Swaps in a nanobody against Alba

Target, the DNA/RNA-binding protein Alba from Methanococcus maripaludis: MDNIVYVGNKGVMNYVLAVITQFNSENAQEVIVKARGKAISRAVDVEEMVTKRFMPEVKIKEINLGTDHIQGEDGKSINVSTIEIILFK

Starting nanobody, numbered sequentially along the chain: EVQLVESGGGLVQPGGSLRLSCAASGFTFSNSVMSWVRQAPGKGLEWVATILGKGSVTDYVDSVKGRFTISRDNAKKSLYLQMNSLRAEDTAVYYCAKHSAAEPGAASRGQGTLVTVSS

Co-folded model of the target and the binder:
Amino acid sequence: MDNIVYVGNKGVMNYVLAVITQFNSENAQEVIVKARGKAISRAVDVEEMVTKRFMPEVKIKEINLGTDHIQGEDGKSINVSTIEIILFK
Amino acid sequence: EVQLVESGGGLVQPGGSLRLSCAASGFTFSNSVMSWVRQAPGKGLEWVATILGKGSVTDYVDSVKGRFTISRDNAKKSLYLQMNSLRAEDTAVYYCAKHSAAEPGAASRGQGTLVTVSS
């Protein structure tokens, strides 16, 4: 099962602590930080906090950029930028 | 069942010290990421400090760095917060928190212990 943290609009530490818990408590070797739209900046903050402050042994394996096509209220598709940051130790 | 019981709060003058304790049960304490969070009167929850399961990695909110020290005793299943050089803005209910990997922001907390810093 993949270890994925989806970054939304909560404070950054909520996501940092979820990532750290997966590495530290669940013995995960990889954690994927996913975000879209305005949350992308927060996802980068999450990873920097993890890799620079809490767990310097964790590195960035890969960063994937993309686009999601989601359905708006009127049924029309809208495009939202996405990021996937793969962290590993 | 996860149980967290905080203690050690009280009334203290500015510049004083307190040591908070948290007794944990109902989970594997030694591999859990643990935090102290606090809630000042009329405010939301604020993250204060975090300690990883082995105890070697800690971090703090900037406003308490150099004044507060988080620690743990895995054999006693206990979490601690040593608070020195207390200020009026440290007045809050302090909670011990166990974090979940499954849902960000979903933490188990105890009832809290009140710290009042006042002249």

All structures and binding effects described here, however plausible, are computed rather than measured.

1. Is H99F+S100W+A101Y favourable or unfavourable for binding? Result: Predicted to be strongly unfavourable. In the starting binder's CDR3, His99 rests on target Leu17, Ser100 grazes target Ala18 and Thr21, and Ala101 lies against target Thr21 and Gln22. With the swaps, no reliable bound arrangement emerges. A run of bulky aromatics may not fit so close to the target's helix, though no single swap can be blamed.

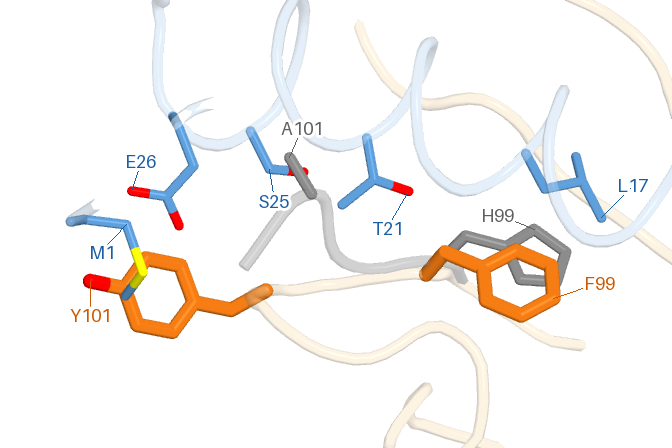
A101Y and H99F near target Leu17, Thr21, Ser25 and Glu26, with the old binder laid onto the new pose, old side chains gray, new ones orange and target residues blue. Here and below, any dashes link polar atoms that lie close in one sampled model; some don't hold up in repeat predictions, and the text doesn't count them.

2. What does L52N+D59L+P104Y mean for binding to the target? Result: Greatly reduced binding is predicted. Beforehand, CDR2 Leu52 touches target Ile20, and CDR2 Asp59 forms a salt bridge with target Arg53 while leaning on Phe54. CDR3 Pro104 sits against target Asn14, Tyr15 and Ala18, its backbone hydrogen-bonded to target Lys10. The variant cannot be placed with confidence, and lost hydrophobicity, lost charge or added bulk could each contribute.

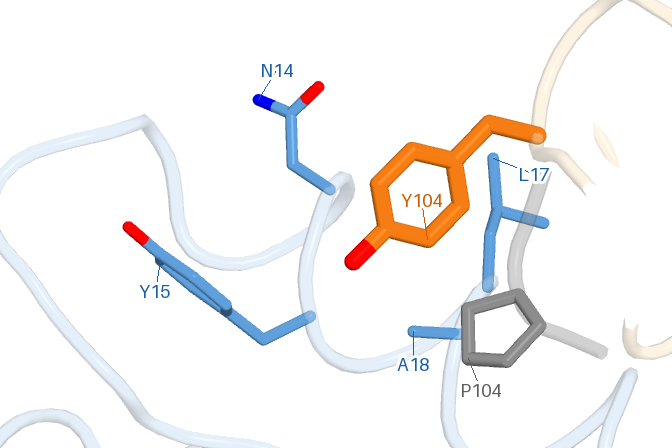
P104Y beside target Asn14, Tyr15, Leu17 and Ala18, with the old binder laid onto the new pose.

3. Is the nanobody a worse binder after V57T+A102G+A106P? Result: No, it is predicted to bind better, and this becomes the best design so far. CDR2 Thr57 touches target Phe54, as the similarly shaped valine does. Neither CDR3 alanine has a steady contact, whereas Gly102 hydrogen-bonds through its backbone to target Gln22 and the backbone of target Ala18, and Pro106 brushes target Asn14. Binder Val33 loses its backbone bond to target Ser25, and binder Pro104 lets go of target Lys10 and Ala18. Glycine may let the loop approach the helix, but the swaps share the credit.

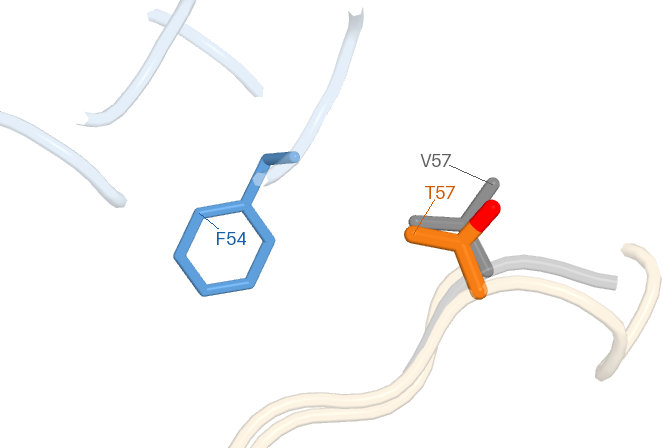
V57T beside target Phe54.

4. Does V33L+L52I+P104V give a stronger binder, a weaker binder or no change? Result: A much weaker binder, by prediction. In the best design so far, CDR1 Val33 nestles against target Ile20, Thr21 and Asn24, binder Leu52 meets target Phe54, and binder Pro104 meets target Asn14 and Tyr15. The variant yields no trustworthy complex. Leucine may be too long at position 33, or CDR3 may need proline's rigidity, but these effects cannot be separated here.

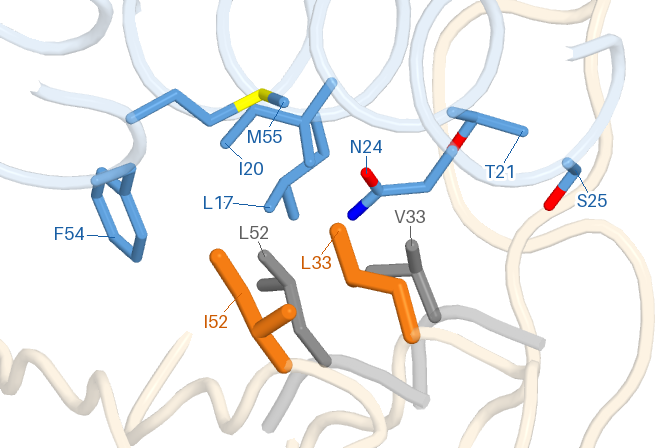
V33L and L52I with target residues including Ile20, Thr21, Asn24 and Phe54.

5. Does S100D confer improved recognition of the target? Result: No; predicted recognition is essentially unaffected, and the swap is not kept. Serine and aspartate at this CDR3 position both merely skim target Ala18 and Thr21. The added negative charge finds no partner, which probably explains why it matters so little.

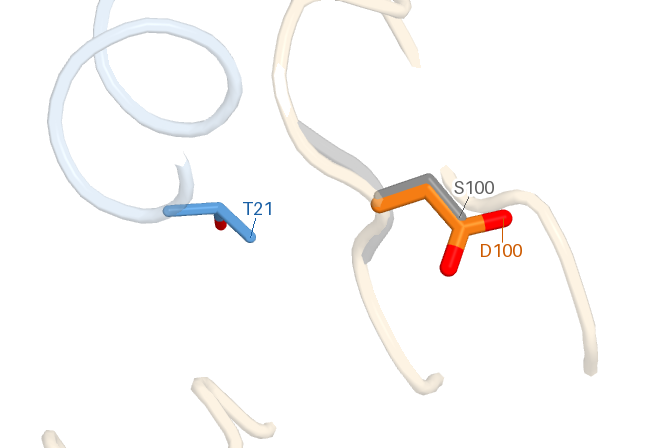
S100D beside target Thr21.

6. Does N31K improve or worsen binding to the target? Result: It is expected to worsen it. The backbone of CDR1 Asn31 hydrogen-bonds to target Asn24 and Ser25, and lysine retains only the Ser25 bond. Binder Val33 also parts from target Ile20 and Asn24, and binder Thr50 from target Phe54. New contacts from binder Trp47 to target Phe54, and from binder Tyr60 and Asp62 to target Arg53, apparently do not compensate.

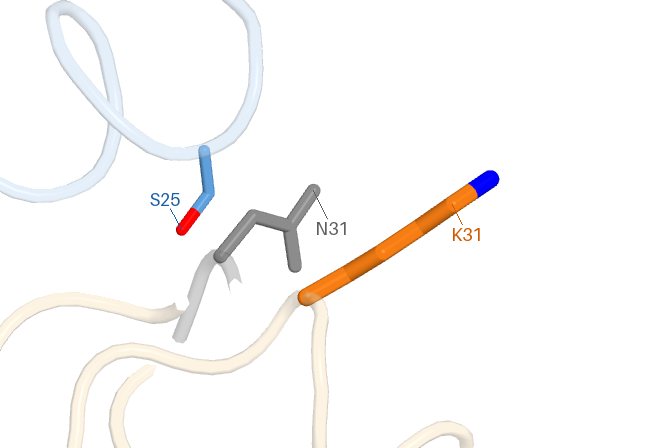
N31K beside target Ser25.

7. Is L52I favourable or unfavourable for binding? Result: Neither; it looks neutral in the prediction, so leucine stays. Binder Leu52 lies against target Phe54, while isoleucine meets target Ile20 and Asn24 instead. Binder Trp47 gains contact with target Phe54 as binder Thr57 loses it, and binder Tyr60 and Asp62 engage target Arg53. This seems an even trade between hydrophobic side chains, and suggests that L52I alone does not account for variant 4.

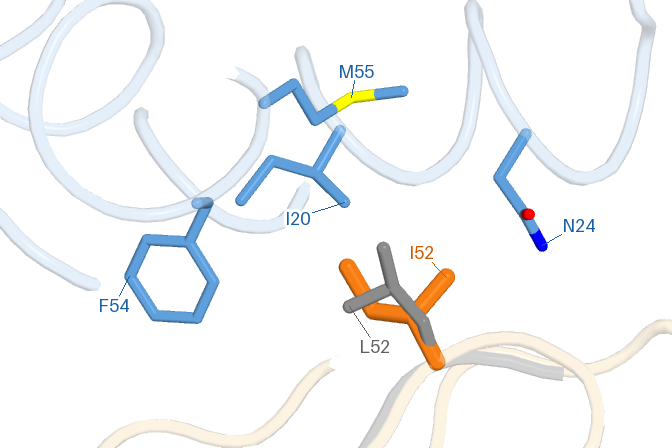
L52I among target Ile20, Asn24, Phe54 and Met55.

8. What is the binding consequence of P104L? Result: Sharply reduced binding is predicted. Binder Pro104 rests on target Asn14 and Tyr15, while leucine touches target Lys10 and Tyr15. The disturbance spreads: binder Val33 and Ala101 both lose target Thr21, and binder Gly102 loses its backbone bond to target Ala18. Proline's ring restricts the backbone, so it plausibly holds CDR3 in a shape that fits along the helix.

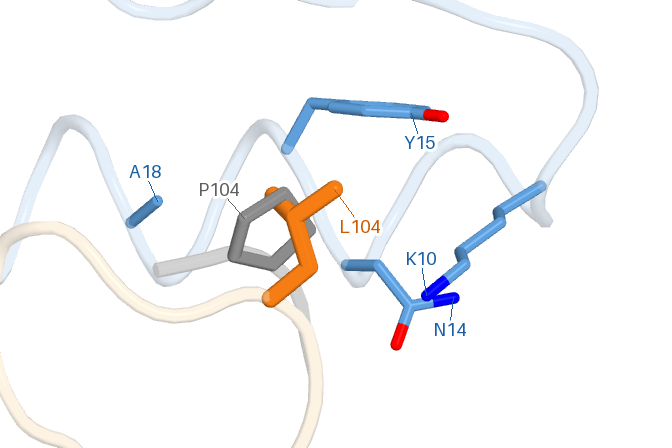
P104L among target Lys10, Asn14, Tyr15 and Ala18.

9. Does N31T+D59N+P104D make a worse binder than the best design so far? Result: Yes, it is modelled to bind worse. Binder Thr31 keeps the backbone bond to target Ser25 but not to Asn24. Binder Asn59 stays on target Phe54, with a hydrogen bond replacing the salt bridge to target Arg53. Binder Asp104 trades contact with target Asn14 and Tyr15 for a salt bridge and a backbone bond to target Lys10. Elsewhere, contacts with target Arg53 grow, while some with Ile20 and Thr21 disappear. The new polar links seem not to repay the losses, although each swap's share is unknown.

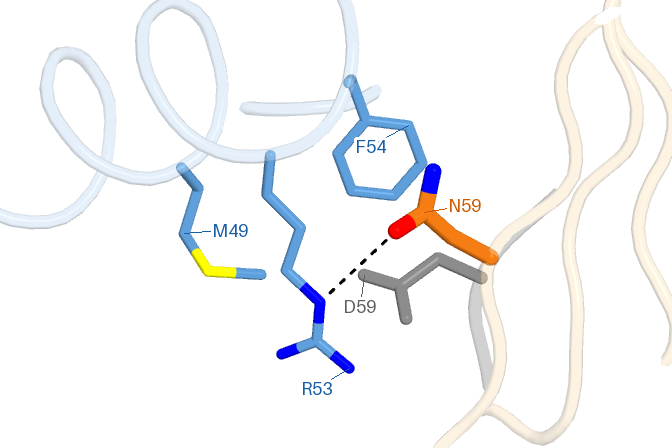
D59N beside target Met49, Arg53 and Phe54.

10. Where does A107G belong: stronger binder, weaker binder or no change? Result: A slightly stronger binder is predicted, and the swap is carried forward. Neither alanine nor glycine at this CDR3 position has a lasting contact with the target. However, binder Pro104 regains target Ala18 and its backbone bond to target Lys10, and binder Asn31 gains a hydrogen bond to the backbone of target Ser25. Flexibility at the loop's base may help it settle.

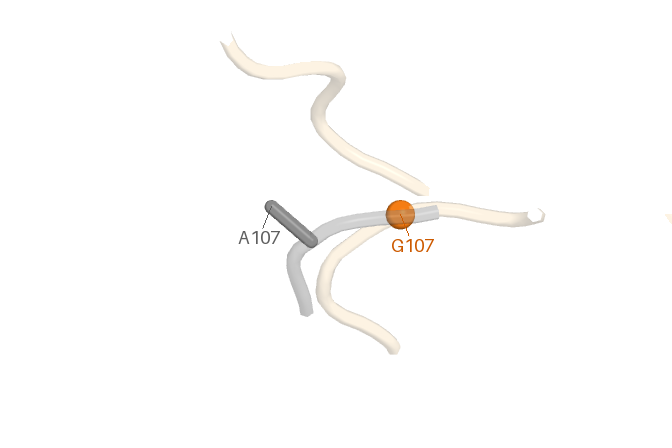
A107G, with no target residue close enough to be drawn.

11. Does S56G confer improved recognition of the target? Result: Yes, computed recognition improves, making this the best design so far. CDR2 position 56 has no steady target contact before or after. The gains lie nearby: binder Leu52 meets target Asn24, the backbone of binder Lys54 bonds to that same residue, and the backbone of binder Val33 bonds to target Ser25. Glycine tolerates backbone angles that strain serine, so it may ease the CDR2 turn toward the helix.

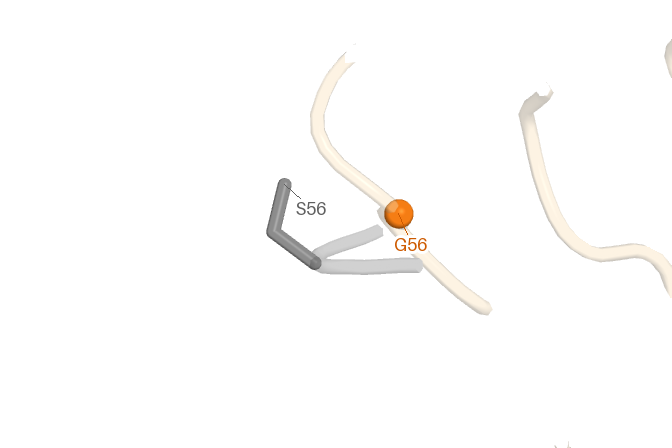
S56G, with no target residue near enough to appear.

12. Can you tell me whether D59F improves or worsens binding? Result: It worsens predicted binding. Phenylalanine preserves binder Asp59's contact with target Phe54 but cannot form its salt bridge to target Arg53. Binder Asp62 picks up that arginine, and binder Trp47 and His99 gain some packing, yet CDR1 loses its backbone bonds to target Ser25 and its contact with target Ile20. A negative charge appears to suit position 59 better than an aromatic ring, consistent with variant 9.

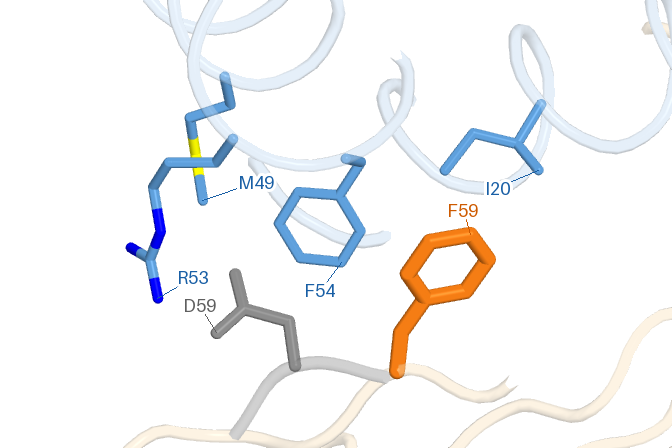
D59F among target Ile20, Met49, Arg53 and Phe54.

13. Is N31K favourable or unfavourable now that the binder carries Gly56 and Gly107? Result: Neither; it is predicted to be about neutral and is not kept. Asparagine and lysine both bond to target Ser25 through the backbone. Binder Thr57 loses target Phe54, and binder Lys54 comes near the similarly charged target Lys89. Unlike in variant 6, position 31 has no bond to target Asn24 to lose and binder Val33 keeps its contacts, which may be why the swap is now tolerated.

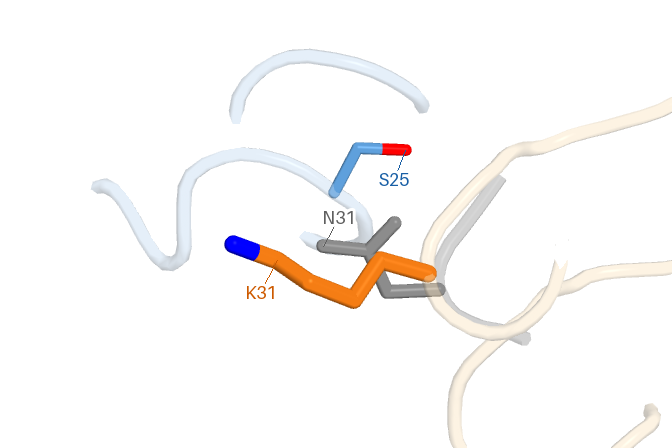
N31K next to target Ser25.

14. How does V33N+S35M+T57V affect binding? Result: Greatly reduced binding is expected. Before the swaps, binder Val33 fits against target Ile20, Thr21 and Asn24 and bonds to Ser25, CDR1 Ser35 just reaches target Leu17, and binder Thr57 touches target Phe54. Afterwards, no dependable placement is found. Valine at 57 is tolerated in the starting design, so a polar residue at 33 or crowding at 35 seems the likelier cause, though neither is tested alone.

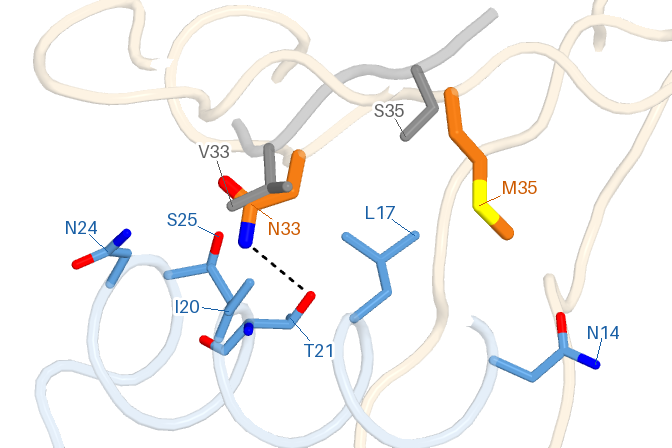
V33N and S35M with target residues including Leu17, Ile20, Thr21 and Asn24.

15. Is the nanobody a worse binder after A101Q? Result: Yes, it is predicted to bind worse. Binder Ala101 tucks against target Thr21, Gln22 and Glu26, whereas glutamine keeps only Gln22, adding a hydrogen bond to it. Binder Asn31 and Val33 lose their backbone bonds to target Ser25, and binder Leu52 shifts from target Asn24 to Phe54. New backbone bonds form to target Asn24 and Thr21, but the longer side chain seems to upset a close fit.

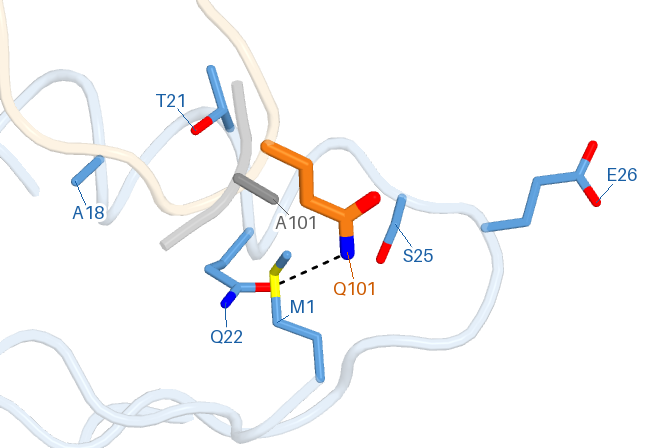
A101Q with target residues including Thr21, Gln22, Ser25 and Glu26.

The best design overall carries S56G+V57T+A102G+A106P+A107G. It is predicted to bind far better than the start, with moderate confidence in its modelled interface.

Final sequence: EVQLVESGGGLVQPGGSLRLSCAASGFTFSNSVMSWVRQAPGKGLEWVATILGKGGTTDYVDSVKGRFTISRDNAKKSLYLQMNSLRAEDTAVYYCAKHSAGEPGPGSRGQGTLVTVSS

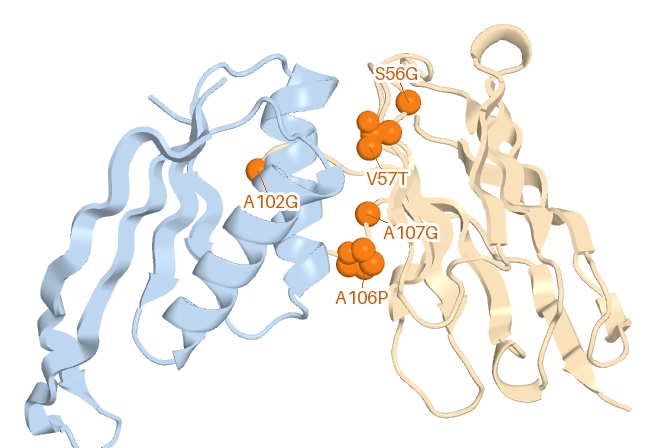
The whole final complex, with the target pale blue, the binder pale orange and the side chains that differ from the start as orange spheres.

What does this target want from a binder? The predictions favour compact side chains along the target helix running from Met13 to Glu26. On the binder, that means a small hydrophobic valine at 33, alanine at 101 and proline at 104, with His99 resting on target Leu17. Binder Trp47, Thr50, Thr57 and Asp59 gather around target Phe54, and a negative charge at 59 is favoured opposite target Arg53. Position 52 accepts leucine or isoleucine. The binder's backbone supplies much of the hydrogen bonding: positions 31 and 33 to target Ser25, 53 and 54 to target Asn24, 60 to target Arg53, and 104 to target Lys10.

The predicted gains appear to come largely from loop shape. Glycine helps at 56, helps slightly at 107, and belongs to a favourable combination at 102, all positions with no steady target contact beforehand. The predictions argue against glutamine at 101, leucine at 104 and phenylalanine at 59. Less certainly, since these swaps come only in groups, they also argue against replacing binder Val33 or loading CDR3 with aromatics.